Biochemist: The target is a DUF1798 family protein from Pontibacillus, with this sequence: MNGLESTVQQLSLEMKEQVDTLYDRFFSQEGKPEVNDRTFFTYMKEETNPIFDLNNRWAGAVEEFLAAYPGGPVYPPQIKNTKENMELVILHSYYIDVPKKRYMELYQSIHYVVNQVLDKYVEVQGSNQ

The starting minibinder is: ITDREFKKILLQFLLGRMKDSEDARKEFERKRNEAIRESASPEEALEEILFAAIGIVKKLRNQ

Co-folded model of the target and the binder:
């Protein structure tokens, strides 16, 4: 197992943990705090910065992984789309301005693609034994 | 991520919330042009544009 493969596995598991935490925030929160816009912006930025960083690192590592192991079933355009969906889920979890159905669609799409990446990882790991 | 990158991501998110309101889009363009004209730097303009978008989206949600 090389460093890229281990990194893809680690970051993919972290993505699943973070999107579940964001899900819990969205469905358990009554709304954002009643504070001025600049205070809320600072709070949100500080809270979400590590998650945006994770998302960037995940997408970059997975794109490199898929370039090294082409042939599907998951492809680079799905990774770019998932990165964008994760950005939306992060922001919706703090602004809570989207219907629950739309949030669920984004949430399920992220898990689907991340799970496909992990399935690809397992396939690659078995072939490199 | 950088402050500038975060602001751009948030701005794109907020612009998406304005797509179905011509009045919101027009108000945003007016405020955007004003921010560009009045700001001393591109960084100041981005921040003023961002907070203009925040205000407009809040008004849309309260309608």
């Amino acid at each position: 197992m090389n460093g890229l493969e281990s990194t893809v596995q680690q970051l993919s598991l972290e993505m699943k943990e973070q999107v579940d935490t964001l899900y819990d925030r969205f469905f358990s929160q009554e709304g954002k705090p009643e504070v001025n816009d600049r205070t809320f912006f600072t709070y949100m930025k500080e809270e979400t910065n590590p998650i945006f960083d994770l998302n960037n690192r995940w997408a970059g590592a997975v794109e490199e992984f898929l370039a090294a192991y082409p042939g599907g079933p998951v492809y680079p355009p799905q990774i770019k789309n998932t990165k964008e969906n994760m950005e939306l889920v992060i922001l919706h979890s703090y602004y809570i301005d989207v219907p629950k159905k739309r949030y669920m669609e984004l949430y399920q799409s992220i898990h689907y693609v991340v799970n496909q990446v992990l399935d690809k990882y397992v396939e690659v790991q078995g072939s490199n034994q | 991520i950088t402050d500038r990158e975060f602001k751009k991501i948030l701005l794109q998110f907020l612009l998406g919330r304005m797509k179905d309101s011509e009045d919101a889009r027009k108000e945003f363009e007016r405020k955007r042009n004003e921010a560009i004209r009045e700001s001393a730097s591109p960084e100041e303009a981005l921040e003023e544009i961002l907070f203009a978008a925040i205000g407009i989206v809040k008004k849309l949600r309260n309608q």

Structural biologist: All the structures and outcomes here are computed predictions, with no experimental check.

Biochemist: What does F to D at binder position 6 do?

Structural biologist: It is predicted to be severely damaging. F6, in the binder's first helix, nestles against the target's F41, M44, K45 and F52. With aspartate, the binder cannot be placed reliably, probably because a short, charged side chain suits this largely hydrophobic patch poorly.

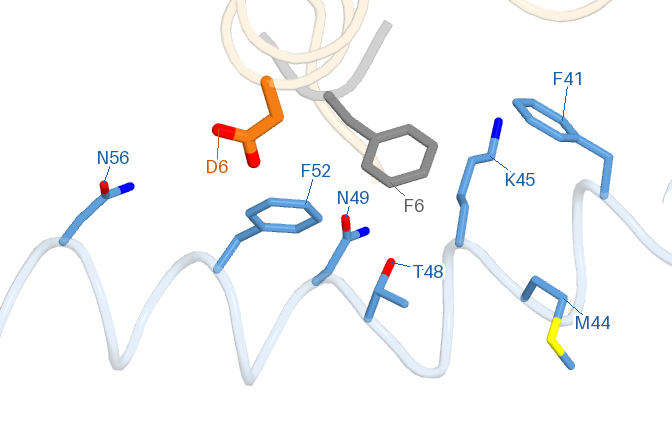
F to D at position 6, with the old side chain gray, the new one orange and target residues, including F41, M44, K45 and F52, blue. These views use one predicted model apiece and draw its polar contacts as dashes; only those that persist from model to model count as bonds in the text.

Biochemist: And F to D at position 13?

Structural biologist: That is predicted to be damaging. Further along the same helix, F13 rests on the target's L91, H92 and Y95, and the mutant's position is uncertain. This patch also seems to need nonpolar cover. The starting design remains our template, the best so far.

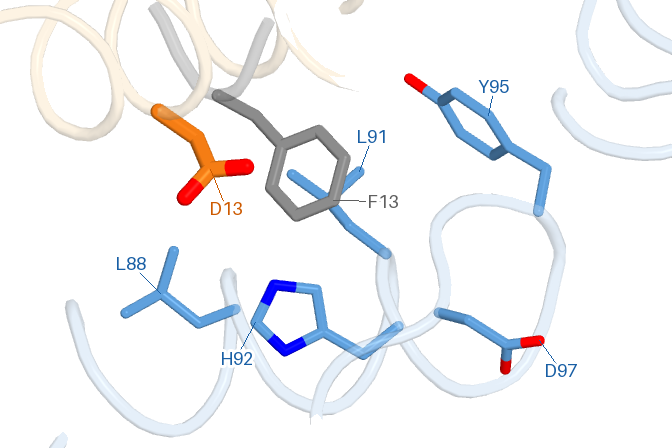
F to D at position 13, with target L91, H92 and Y95.

Biochemist: What about R to L at position 17?

Structural biologist: The prediction is advantageous, and this mutant becomes the template. Arginine at this first-helix position only grazes the target's H92 and D97, whereas leucine meets its I96, plausibly a better hydrophobic match. The binder's F13 and R61 also reach I96, and its I1 gains a backbone hydrogen bond to target K45, although its I54 and K58 lose target D37.

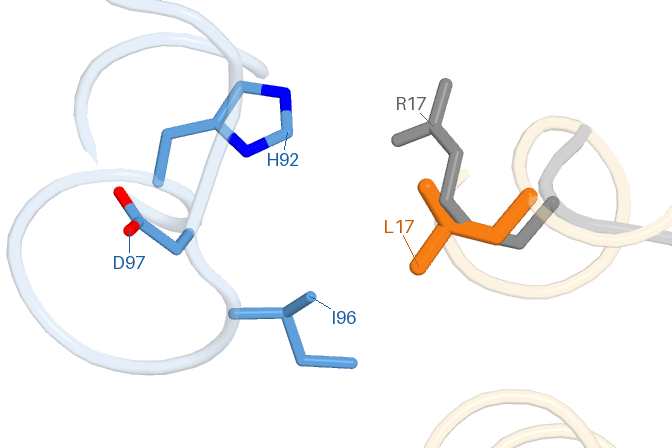
R to L at position 17, with target H92, I96 and D97.

Biochemist: How does F to Y at position 13 fare?

Structural biologist: It is predicted to be strongly damaging. Tyrosine keeps the ring's contacts with target L88, L91, H92, Y95 and I96 and adds a hydrogen bond to H92, so the contacts alone don't explain it. Burying the hydroxyl may cost more than that bond repays.

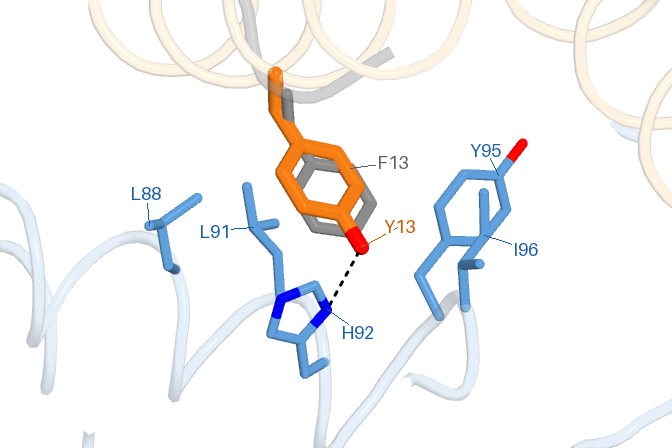
F to Y at position 13, among target L88, L91, H92, Y95 and I96.

Biochemist: Suppose I to H at position 1 comes with K to N at position 7?

Structural biologist: Together they are predicted to be very damaging. The binder's I1, in a loop, touches target F52 and makes backbone hydrogen bonds to K45 and N49, while its K7, in the first helix, lies against target F41. The mutant has no dependable placement. Lost nonpolar packing could be responsible, but neither mutation can be singled out.

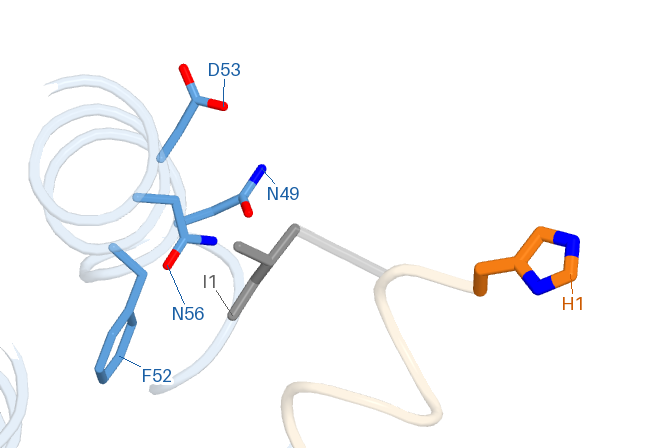
I to H at position 1, with the mutant laid onto the template's pose near target N49, F52, D53 and N56.

Biochemist: What happens with I to F at position 54?

Structural biologist: A strongly damaging effect is predicted. I54, in the binder's third helix, skims the target's V35, N36 and Y95, and phenylalanine reaches its F40. Binder L17 and V57 gain contacts, but L10 loses target Y95, F13 loses target L88, and I1 loses its bond to target K45. The bulky ring may shift how the first helix sits.

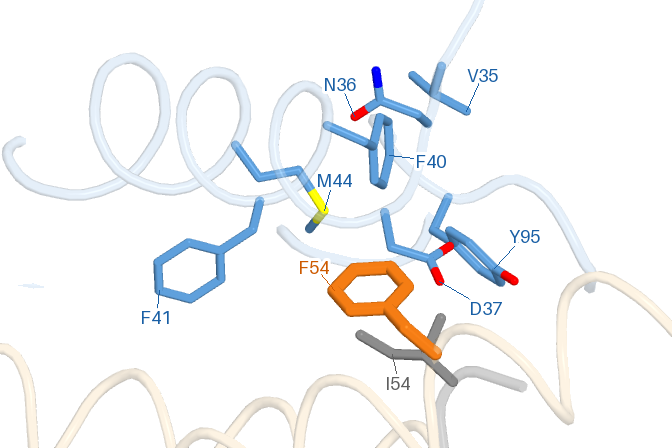
I to F at position 54, with target V35, N36, F40 and Y95.

Biochemist: And F to Y at position 13 together with K to I at position 58?

Structural biologist: This pair is predicted to be highly damaging. Y13 again hydrogen bonds to target H92, but loses L88 and I96. In the third helix, I58 settles against target V35 and N36, which lysine hardly reaches. Binder L10 also loses target L91 and Y95, and binder R61 approaches the like-charged target K32. Tyrosine is already very damaging alone, so isoleucine's own effect is unclear.

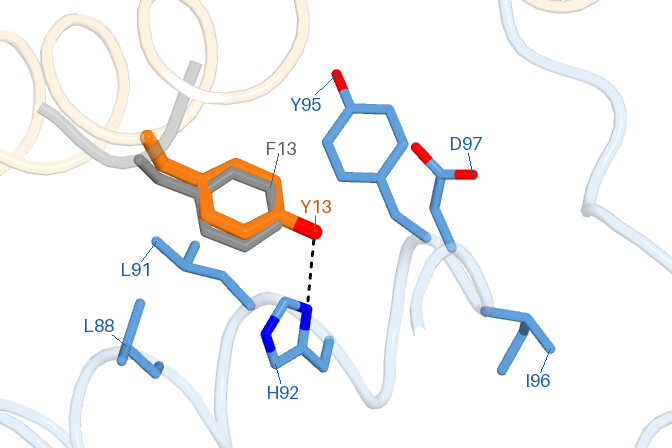
F to Y at position 13 in the double mutant, with target L88, L91, H92, Y95 and I96.

Biochemist: What does E to D at position 48 do?

Structural biologist: It is predicted to be tolerated, with no real change, so the template stays. Neither side chain at this third-helix position holds a consistent target contact in this comparison, and the negative charge is preserved, which may be why shortening it matters little.

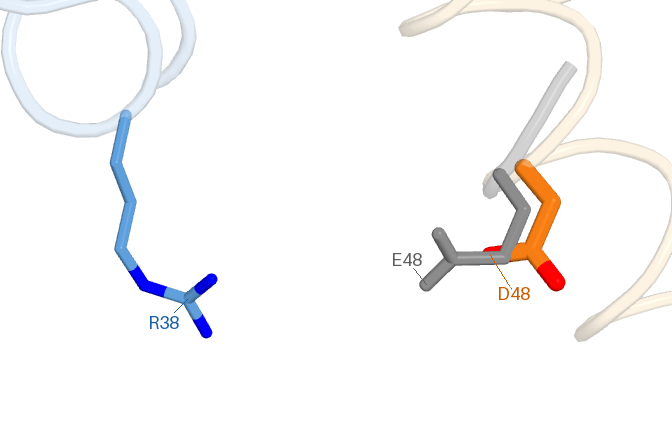
E to D at position 48, with target R38.

Biochemist: How about F to W at position 13?

Structural biologist: Tryptophan is predicted to be severely damaging. Like phenylalanine, it contacts target L88, L91, H92, Y95 and I96, and it adds a hydrogen bond to H92. Nothing there explains the loss, though a larger ring with a polar group may fit less comfortably.

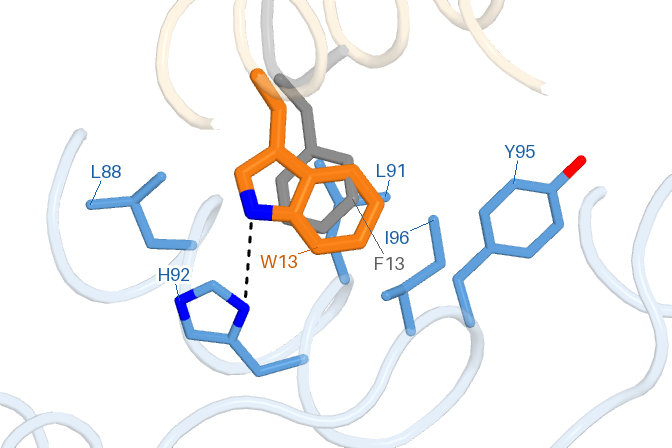
F to W at position 13, among target L88, L91, H92, Y95 and I96.

Biochemist: And F to L at position 13?

Structural biologist: The mutation is predicted to be damaging. Leucine keeps target L88 and L91 and picks up E87, but gives up H92, Y95 and I96. Binder L10 and L17 lose target Y95 and I96 respectively, while the third helix gains contacts. Hydrophobicity alone seems insufficient without phenylalanine's reach and flat shape.

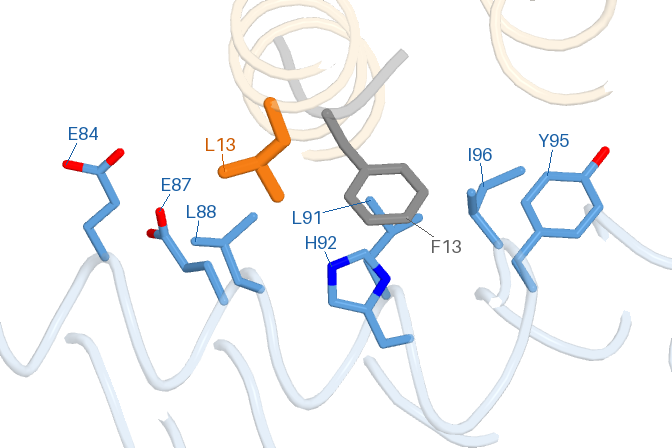
F to L at position 13, with target E87, L88, L91, H92, Y95 and I96.

Biochemist: What comes of L to R at position 10?

Structural biologist: It is predicted to be very damaging. L10, in the first helix, sits against target L91 and Y95, and with arginine no reliable complex emerges. The likely problem is a charge pushed into a hydrophobic part of the interface.

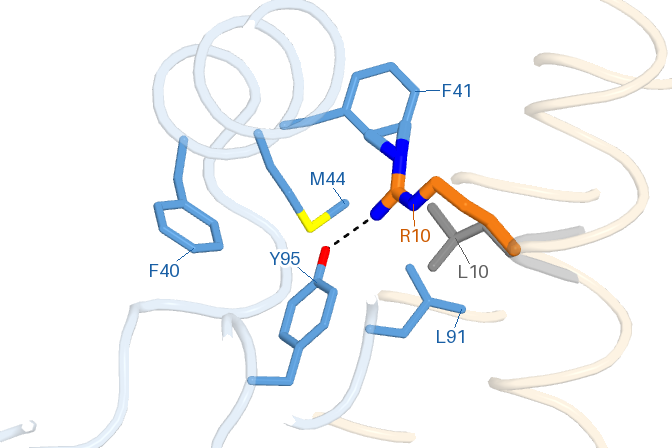
L to R at position 10, with target F41, M44, L91 and Y95.

Biochemist: What about L to Y at position 17?

Structural biologist: That is predicted to be tolerated, about level with the template, which keeps leucine. Both side chains lean on target I96, suggesting that either an aliphatic or an aromatic surface can serve here.

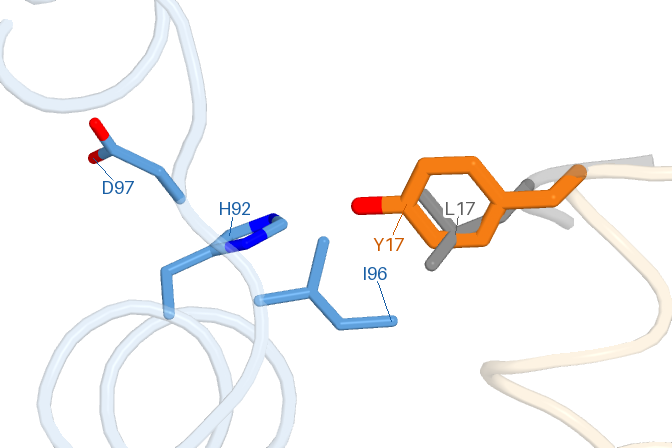
L to Y at position 17, with target H92, I96 and D97.

Biochemist: And K to H at position 7?

Structural biologist: Histidine is predicted to be tolerated, making little difference, and is not carried forward. It only brushes target F41, where lysine makes a fuller contact, and binder I1 loses its backbone bond to target K45. Neither interaction appears essential.

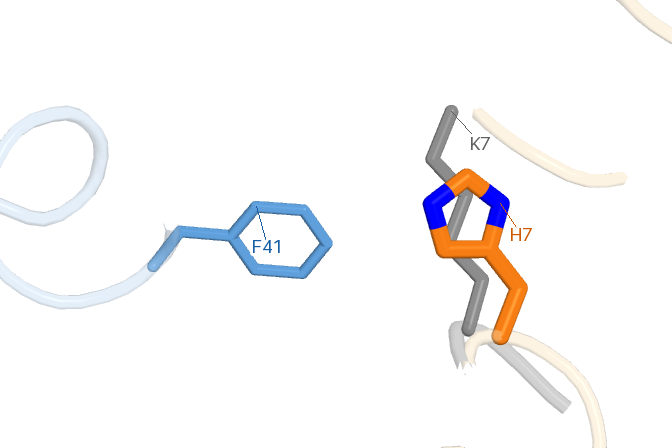
K to H at position 7, beside target F41.

Biochemist: How does I to M at position 54 fare?

Structural biologist: Methionine is predicted to be advantageous and joins the template. Where isoleucine scarcely reaches target V35, N36 and Y95, methionine lies against D37, although binder I1 loses its bond to target K45. A flexible, unbranched chain may adapt to this surface better than isoleucine or a rigid phenylalanine ring.

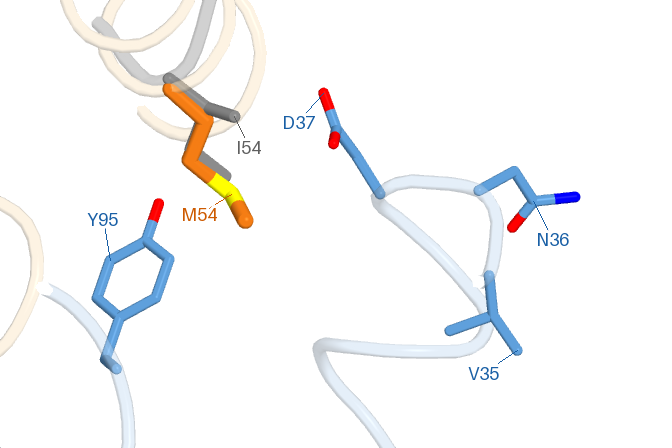
I to M at position 54, with target V35, N36, D37 and Y95.

Biochemist: Suppose Q to K at position 12 comes with L to V at position 50?

Structural biologist: The combination is predicted to be advantageous, and both enter the template. In the first helix, Q12 has no lasting target contact, while K12 forms a salt bridge with target E84. In the third, V50 retains little of leucine's contact with target F41. Binder M54 also loses target D37, and binder R61 loses a hydrogen bond to the backbone of target D97. The new charge pair is a plausible explanation, but neither mutation is seen alone.

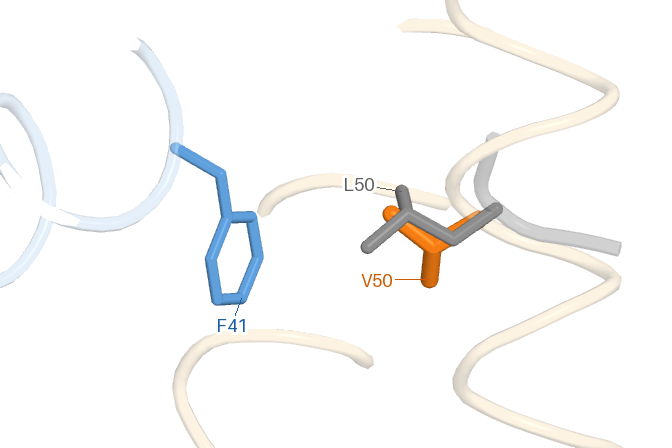
L to V at position 50, beside target F41.

Biochemist: What does L to F at position 10 do?

Structural biologist: It is predicted to be damaging, so leucine stays. L10 contacts target F41, M44, L91 and Y95, and phenylalanine keeps all but Y95. Binder V50 gains target F41, and binder M54 and K58 gain target D37, yet these don't compensate. The ring may be too bulky to sit as leucine does.

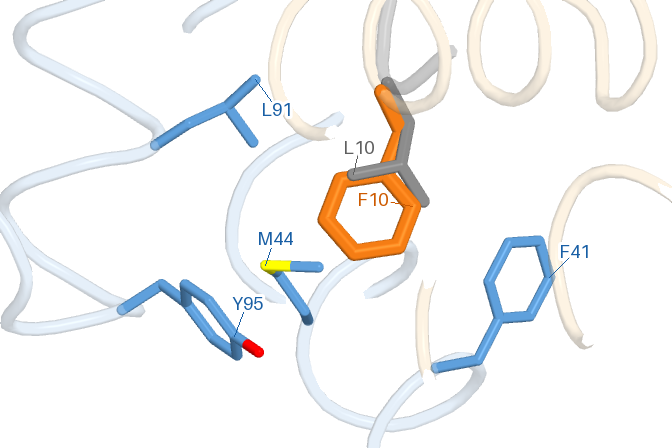
L to F at position 10, with target F41, M44, L91 and Y95.

Biochemist: Which design is best overall?

Structural biologist: The template carrying R to L at position 17, I to M at position 54, Q to K at position 12 and L to V at position 50. Together these are predicted to be strongly advantageous over the start, with a confidently modelled interface.

Its sequence is: ITDREFKKILLKFLLGLMKDSEDARKEFERKRNEAIRESASPEEALEEIVFAAMGIVKKLRNQ

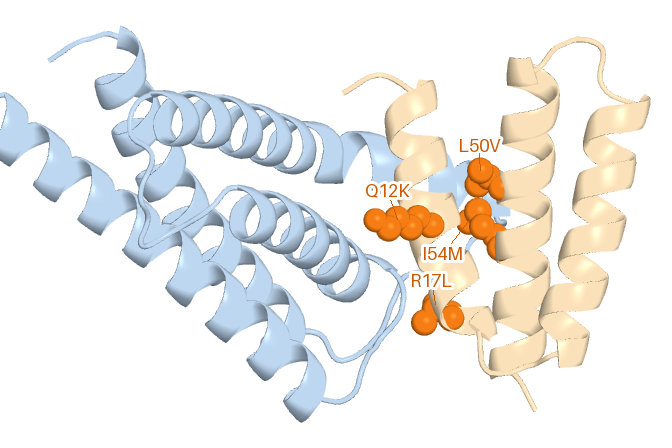
The final complex, with the target pale blue, the binder pale orange and the side chains that differ from the start as orange spheres.

Biochemist: So what does this target want from a binder?

Structural biologist: The predictions favor a closely fitted hydrophobic face on the first helix. That means phenylalanine at position 6 against target F41, M44 and F52, leucine at 10 reaching target L91 and Y95, and phenylalanine at 13 against target L88, L91, H92, Y95 and I96. At 17, either leucine or tyrosine can cover target I96.

Around that face, they favor flexible methionine at 54, which rests on target Y95 in the final design, and lysine at 12, facing target E84, together with valine at 50. The modelled interface also has binder F51 against target D37, R38 and F41, and salt bridges from binder D3 to target K45 and from binder E47 and E48 to target R38, though their importance is not established.

The predictions argue against aspartate at 6 or 13, arginine at 10, and phenylalanine at 10 or 54. Position 13 looks especially selective: leucine falls short, and tyrosine and tryptophan do much worse than phenylalanine despite their extra hydrogen bond.